An antibody Fv against a neurotrypsin-like protein

The target was neurotrypsin-like isoform X2 from the zebra mussel, Dreissena polymorpha, and the sequence used may represent a single domain.

Target sequence: MKIFSDIIMADLADNCVAKGNIRLCNGSNSSSGRVEVLINGQWGTVCDDSWNEACAQVTCRMFGFTNGSGVSQAYFGPGFGQILMDDTLCSGNETSLFDVTYTSTHNCNHQEDSGVNCFDN

Starting antibody Fv: VH: QVQLQESGPGLVKPSETLSVTCTVSGGSVITDYDHWGWIRQPPGKGLEWIGSINSRLIPFYNPSLKSRVTISVDTSKNQFSLKLSSVTAADTAVYYCARRKNATDDDSGVHYPTGFTHWGQGTLVTVSS VL: DIQMTQSPSTLSASVGDSVTITCRASQSIKIKVAWYQQKPGKAPKLLIYKNKKLASGVPSRFSGSGSGTEFTLTISSLQPDDFATYYCQQESYLSSTFGQGTKLEIK

Residues are numbered sequentially along each chain, without an antibody numbering scheme. The site on the target centered on a strand and loop running from Ser69 to Pro78, with additional residues around Ser28, Asn52, Gln111 and Asn117. All structures and effects on binding described here were computed, and none was tested experimentally. Each variant was built from the best design so far, called the template.

The first variant changed light-chain Tyr93 to Thr and Leu94 to Tyr in CDR-L3. Tyr93 had rested against target Gln73 and Tyr75, and Leu94 against Ala74, Pro78 and Gln111. Following these substitutions, the antibody was predicted to bind far more weakly. It could not be placed reliably on the target. Lost packing at position 93 or crowding at 94 might have been responsible, but the two could not be separated.

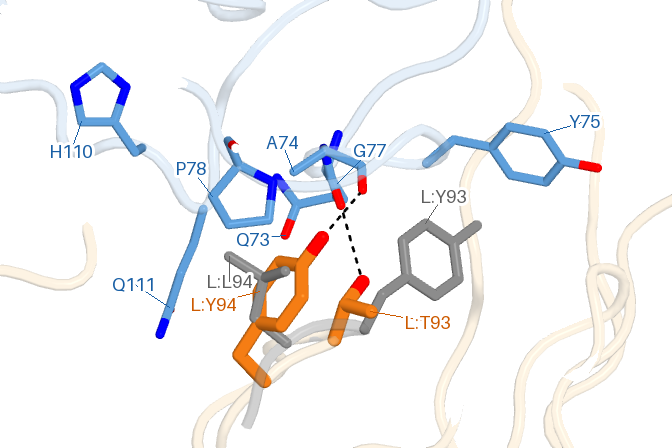
Light-chain Tyr93 to Thr and Leu94 to Tyr near target Gln73, Tyr75, Pro78 and Gln111, with old side chains gray, new ones orange and target residues blue. Dashes in these pictures mark polar contacts in a single prediction; the discussion ignores those that don't recur across predictions.

The next variant combined heavy-chain Gly109 to Ser in CDR-H3 with light-chain Ser28 to Gly in CDR-L1. The old residues had only grazed target Glu53 and Asn109, respectively. This variant was modeled as much the weaker binder, and the template was kept. No trustworthy complex emerged. Such light contacts did not explain the loss, although adding or removing glycine can alter the shapes available to a loop.

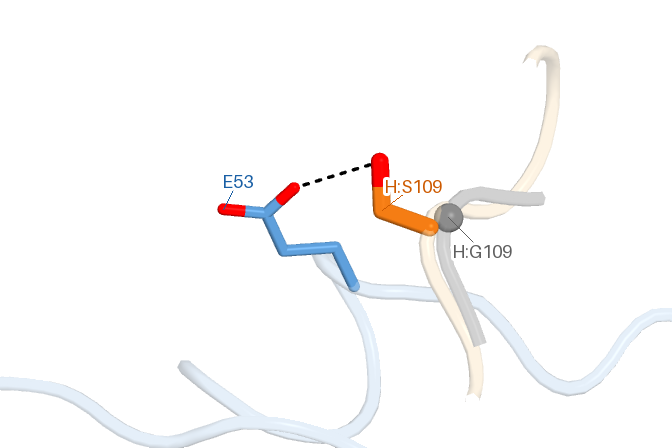
Heavy-chain Gly109 to Ser beside target Glu53.

Light-chain Lys32 in CDR-L1, which lay against target Gln73 and hydrogen-bonded to it, was changed to Trp. Predicted affinity rose, and this variant became the template. Trp32 preserved both interactions, probably giving the glutamine a broader, more rigid surface. Elsewhere, heavy-chain Val110 gained contact with target Val71 and Ser72, while light-chain Lys30 lost its salt bridge to target Asp49.

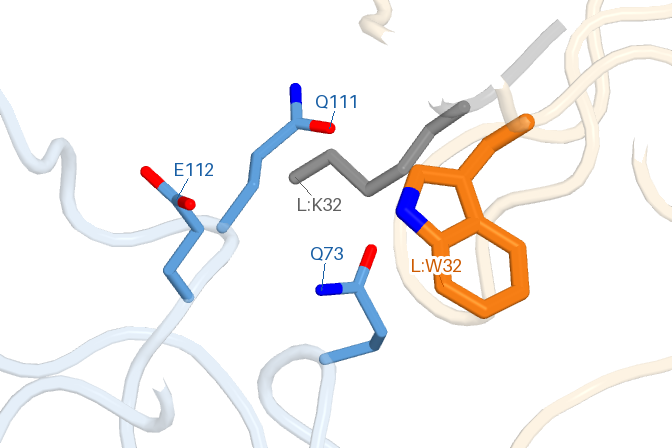
Light-chain Lys32 to Trp with target Gln73, Gln111 and Glu112.

In the same loop, light-chain Lys30 was changed to Asp. The lysine had lain along target Glu112 and formed a salt bridge with it. Computationally, this variant bound less well than the template and was set aside. Asp30 made no lasting contact, and a new backbone hydrogen bond from heavy-chain Tyr33 to target Tyr75 did not compensate. A short acidic side chain was presumably ill suited to this acidic patch.

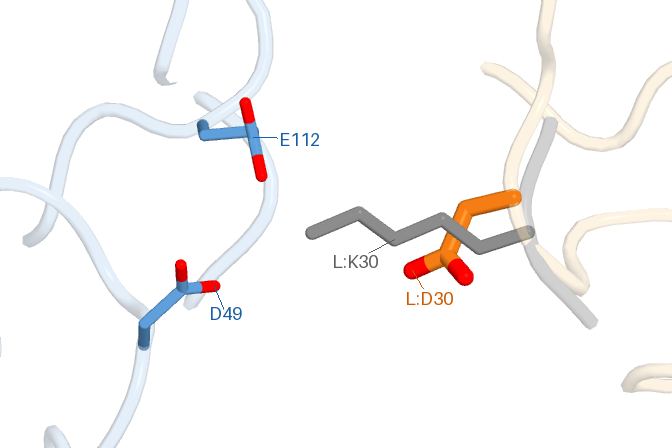
Light-chain Lys30 to Asp near target Asp49 and Glu112.

Heavy-chain Ser55 in CDR-H2, which hydrogen-bonded to target Tyr75 through both backbone and side chain, was changed to Ala. The antibody was predicted to bind about as strongly as before, so Ser55 stayed. Alanine retained only the backbone bond, suggesting that the serine hydroxyl contributed little.

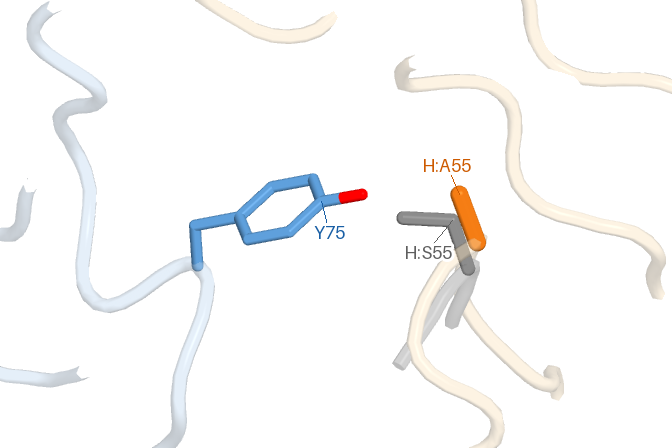
Heavy-chain Ser55 to Ala beside target Tyr75.

Heavy-chain Asp32 to Glu in CDR-H1 was then paired with heavy-chain Phe60 to Tyr in CDR-H2. Asp32 had brushed target Tyr75, and Phe60 had covered Gly77. The variant was modeled as neither stronger nor weaker, and neither substitution was retained. Glu32 remained peripheral, while Tyr60 only skimmed target Asn26 and Tyr75 through Gly77. Heavy-chain Tyr33 gained a hydrogen bond to target Asn117, and light-chain Lys30 again reached target Asp49, so small gains and losses may have canceled.

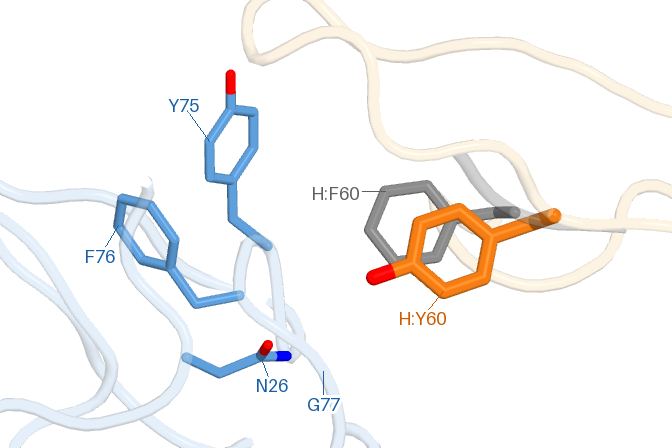
Heavy-chain Phe60 to Tyr near target Asn26, Tyr75, Phe76 and Gly77.

Heavy-chain Ser108 in CDR-H3 was changed to Gly. The serine had sat against target Asn52 and shared a backbone hydrogen bond with Glu53. Predicted affinity fell, leaving the template unchanged. Gly108 lost both interactions and scarcely reached target Glu53, perhaps because removing the side chain loosened the loop.

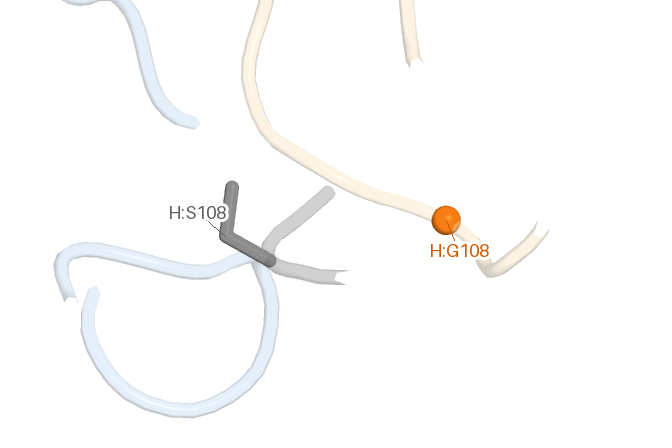
Heavy-chain Ser108 to Gly, with the old binder laid onto the new pose and no target residue close enough to draw.

Heavy-chain Ser108, with those same contacts, was next changed to Asp. Computationally, this variant compared unfavorably with the template and was dropped. Asp108 kept both interactions, and the salt bridge from light-chain Lys30 to target Asp49 returned, so the contacts did not explain the decline. Repulsion from target Glu53 was one possibility. Together, the two variants suggested a preference for a small, uncharged side chain.

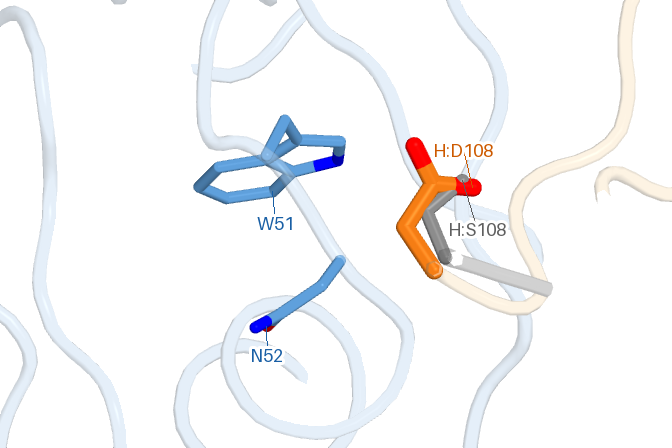
Heavy-chain Ser108 to Asp near target Trp51 and Asn52.

Heavy-chain Arg56 in CDR-H2 was changed to Phe. In the template, the arginine made only glancing contact with target Ser28, Asn29, Ser32, Tyr75, Phe76 and Asn117. Following this substitution, the antibody was predicted to bind far more strongly, and it became the template. Phe56 settled against all of those residues except Asn29. Heavy-chain Tyr33 also closed onto target Tyr75 and Asn117, hydrogen-bonding to the latter, although heavy-chain Ser55 and Val110 gave up some contacts. A flat, nonpolar ring probably filled this partly aromatic hollow better than a flexible, charged side chain.

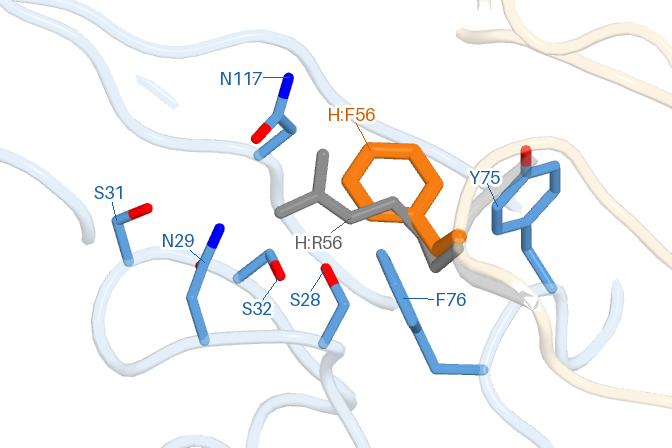
Heavy-chain Arg56 to Phe among target Ser28, Ser32, Tyr75, Phe76 and Asn117.

Another variant combined heavy-chain Tyr112 to Glu in CDR-H3 with light-chain Tyr93 to Leu. Tyr112 had grazed target Ser72, while Tyr93 had leaned on Gln73 and Tyr75. This variant was modeled as the stronger binder, and both substitutions were carried forward. Heavy-chain Glu112 remained marginal, Leu93 kept only the contact with target Gln73, and light-chain Leu94 moved off target Ala74. The contacts did not account for the gain, and neither substitution could be credited alone.

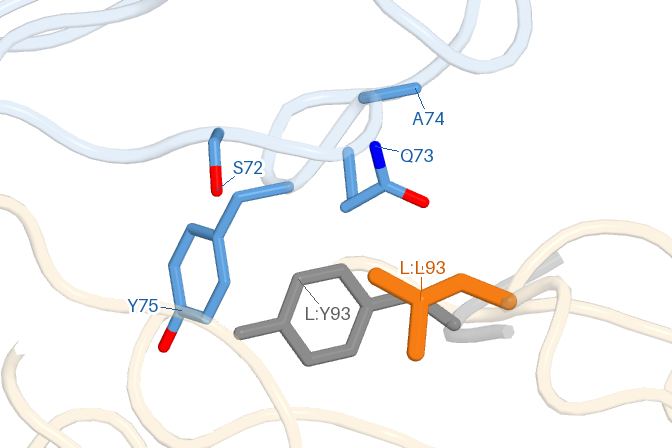
Light-chain Tyr93 to Leu near target Ser72, Gln73, Ala74 and Tyr75.

Heavy-chain His111 in CDR-H3 was changed to Phe. Its backbone had hydrogen-bonded to target Gly70 and Ser72, and the residue had lain against Val71. Predicted affinity held steady, and histidine was kept. Phe111 touched target Ser69 instead of Val71 but preserved the backbone bonds, which probably mattered more than the choice of ring.

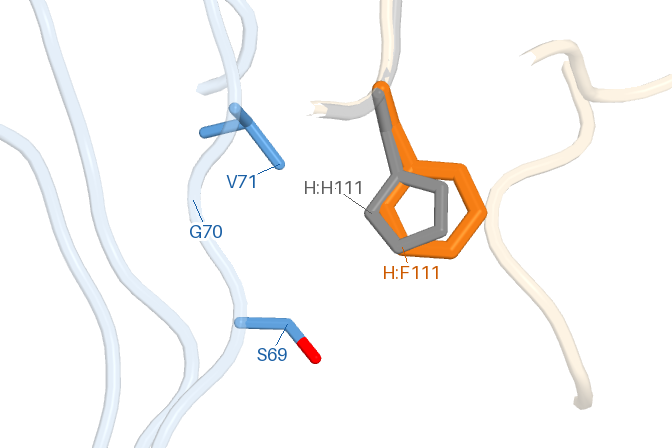
Heavy-chain His111 to Phe along target Ser69, Gly70 and Val71.

Nearby, heavy-chain Pro113, which rested on target Gln73, was changed to Arg. Computationally, this variant bound far less well than the template and was discarded. Arg113 still met target Gln73, so no lost contact explained the result. Proline may have held CDR-H3 in shape, or arginine may have been too bulky.

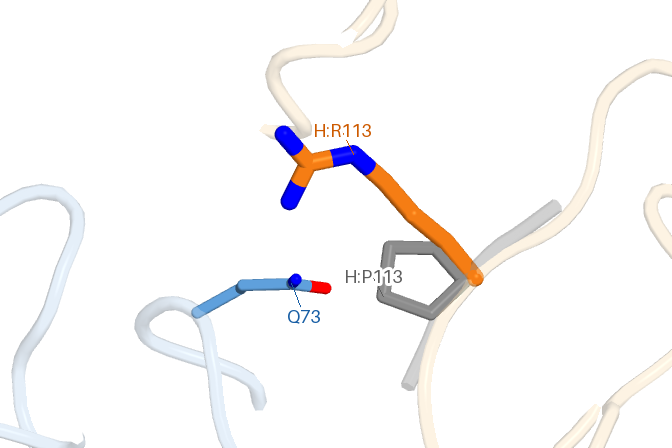
Heavy-chain Pro113 to Arg beside target Gln73.

Heavy-chain Asn54 in CDR-H2, which lay against target Tyr75 and hydrogen-bonded to its backbone, was changed to Thr. The antibody was predicted to bind more weakly, so asparagine stayed. Thr54 kept the packing but lost the hydrogen bond, probably because its hydroxyl could not reach as far as the amide.

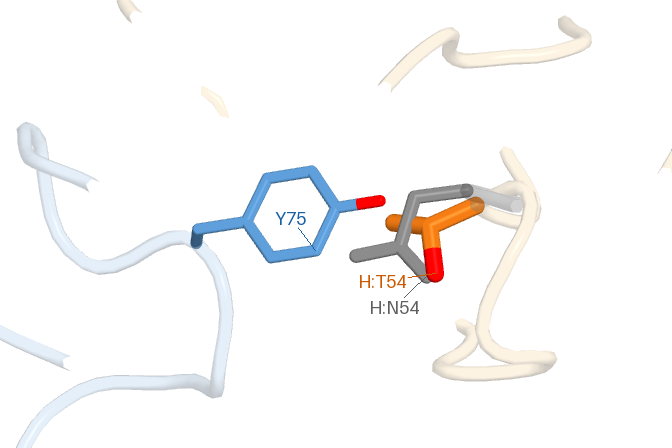
Heavy-chain Asn54 to Thr beside target Tyr75.

Heavy-chain Phe56, seated against target Ser28, Tyr75, Phe76 and Asn117, was changed back to Arg. This variant was modeled as by far the weaker binder and was not adopted. Arg56 touched target Tyr75 and Phe76 and hydrogen-bonded to Asn117, but heavy-chain Tyr33 lost its hold on target Tyr75 and Asn117. Minor gains elsewhere did not offset this. The reversal supported the inference that Phe56 both filled the hollow and helped seat Tyr33.

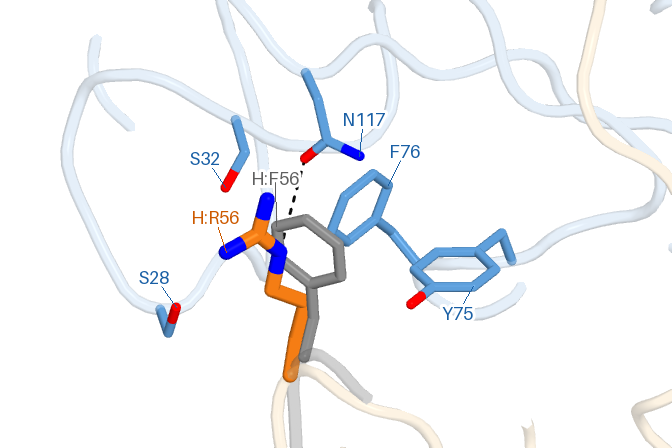
Heavy-chain Phe56 to Arg among target Ser28, Ser32, Tyr75, Phe76 and Asn117.

The best design overall carried heavy-chain Arg56 to Phe and Tyr112 to Glu, with light-chain Lys32 to Trp and Tyr93 to Leu. Its interface was modeled with confidence, and it was predicted to bind far better than the starting antibody.

Final antibody Fv: VH: QVQLQESGPGLVKPSETLSVTCTVSGGSVITDYDHWGWIRQPPGKGLEWIGSINSFLIPFYNPSLKSRVTISVDTSKNQFSLKLSSVTAADTAVYYCARRKNATDDDSGVHEPTGFTHWGQGTLVTVSS VL: DIQMTQSPSTLSASVGDSVTITCRASQSIKIWVAWYQQKPGKAPKLLIYKNKKLASGVPSRFSGSGSGTEFTLTISSLQPDDFATYYCQQESLLSSTFGQGTKLEIK

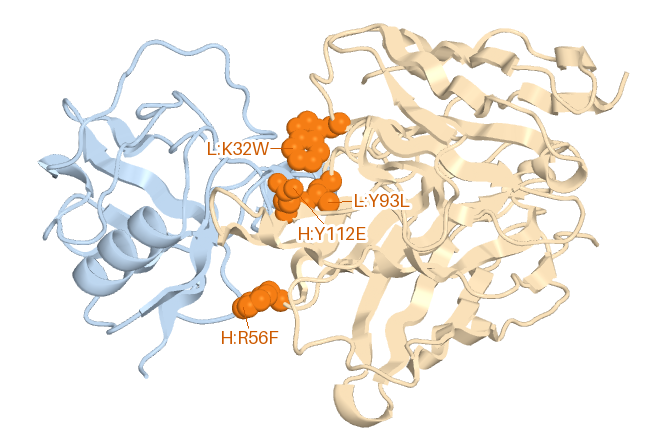
The final complex, with the target pale blue, the antibody pale orange and side chains that differ from the start shown as orange spheres.

The predictions favored an aromatic cluster around target Tyr75, Phe76 and Asn117, built from heavy-chain Phe56 and Tyr33, with the amide of heavy-chain Asn54 reaching the target backbone. Around target Gln73 they favored light-chain Trp32 and heavy-chain Pro113, and near target Glu112 the positive charge of light-chain Lys30. Heavy-chain position 108 was best kept small and uncharged, while position 111 accepted either ring tried, with its backbone bonds intact. Light-chain Leu93 and heavy-chain Glu112 were supported only as a pair.

The predictions disfavored arginine at heavy-chain 56 or 113, threonine at heavy-chain 54, glycine or aspartate at heavy-chain 108, and aspartate at light-chain 30. They also argued against combining light-chain Thr93 with Tyr94, or heavy-chain Ser109 with light-chain Gly28.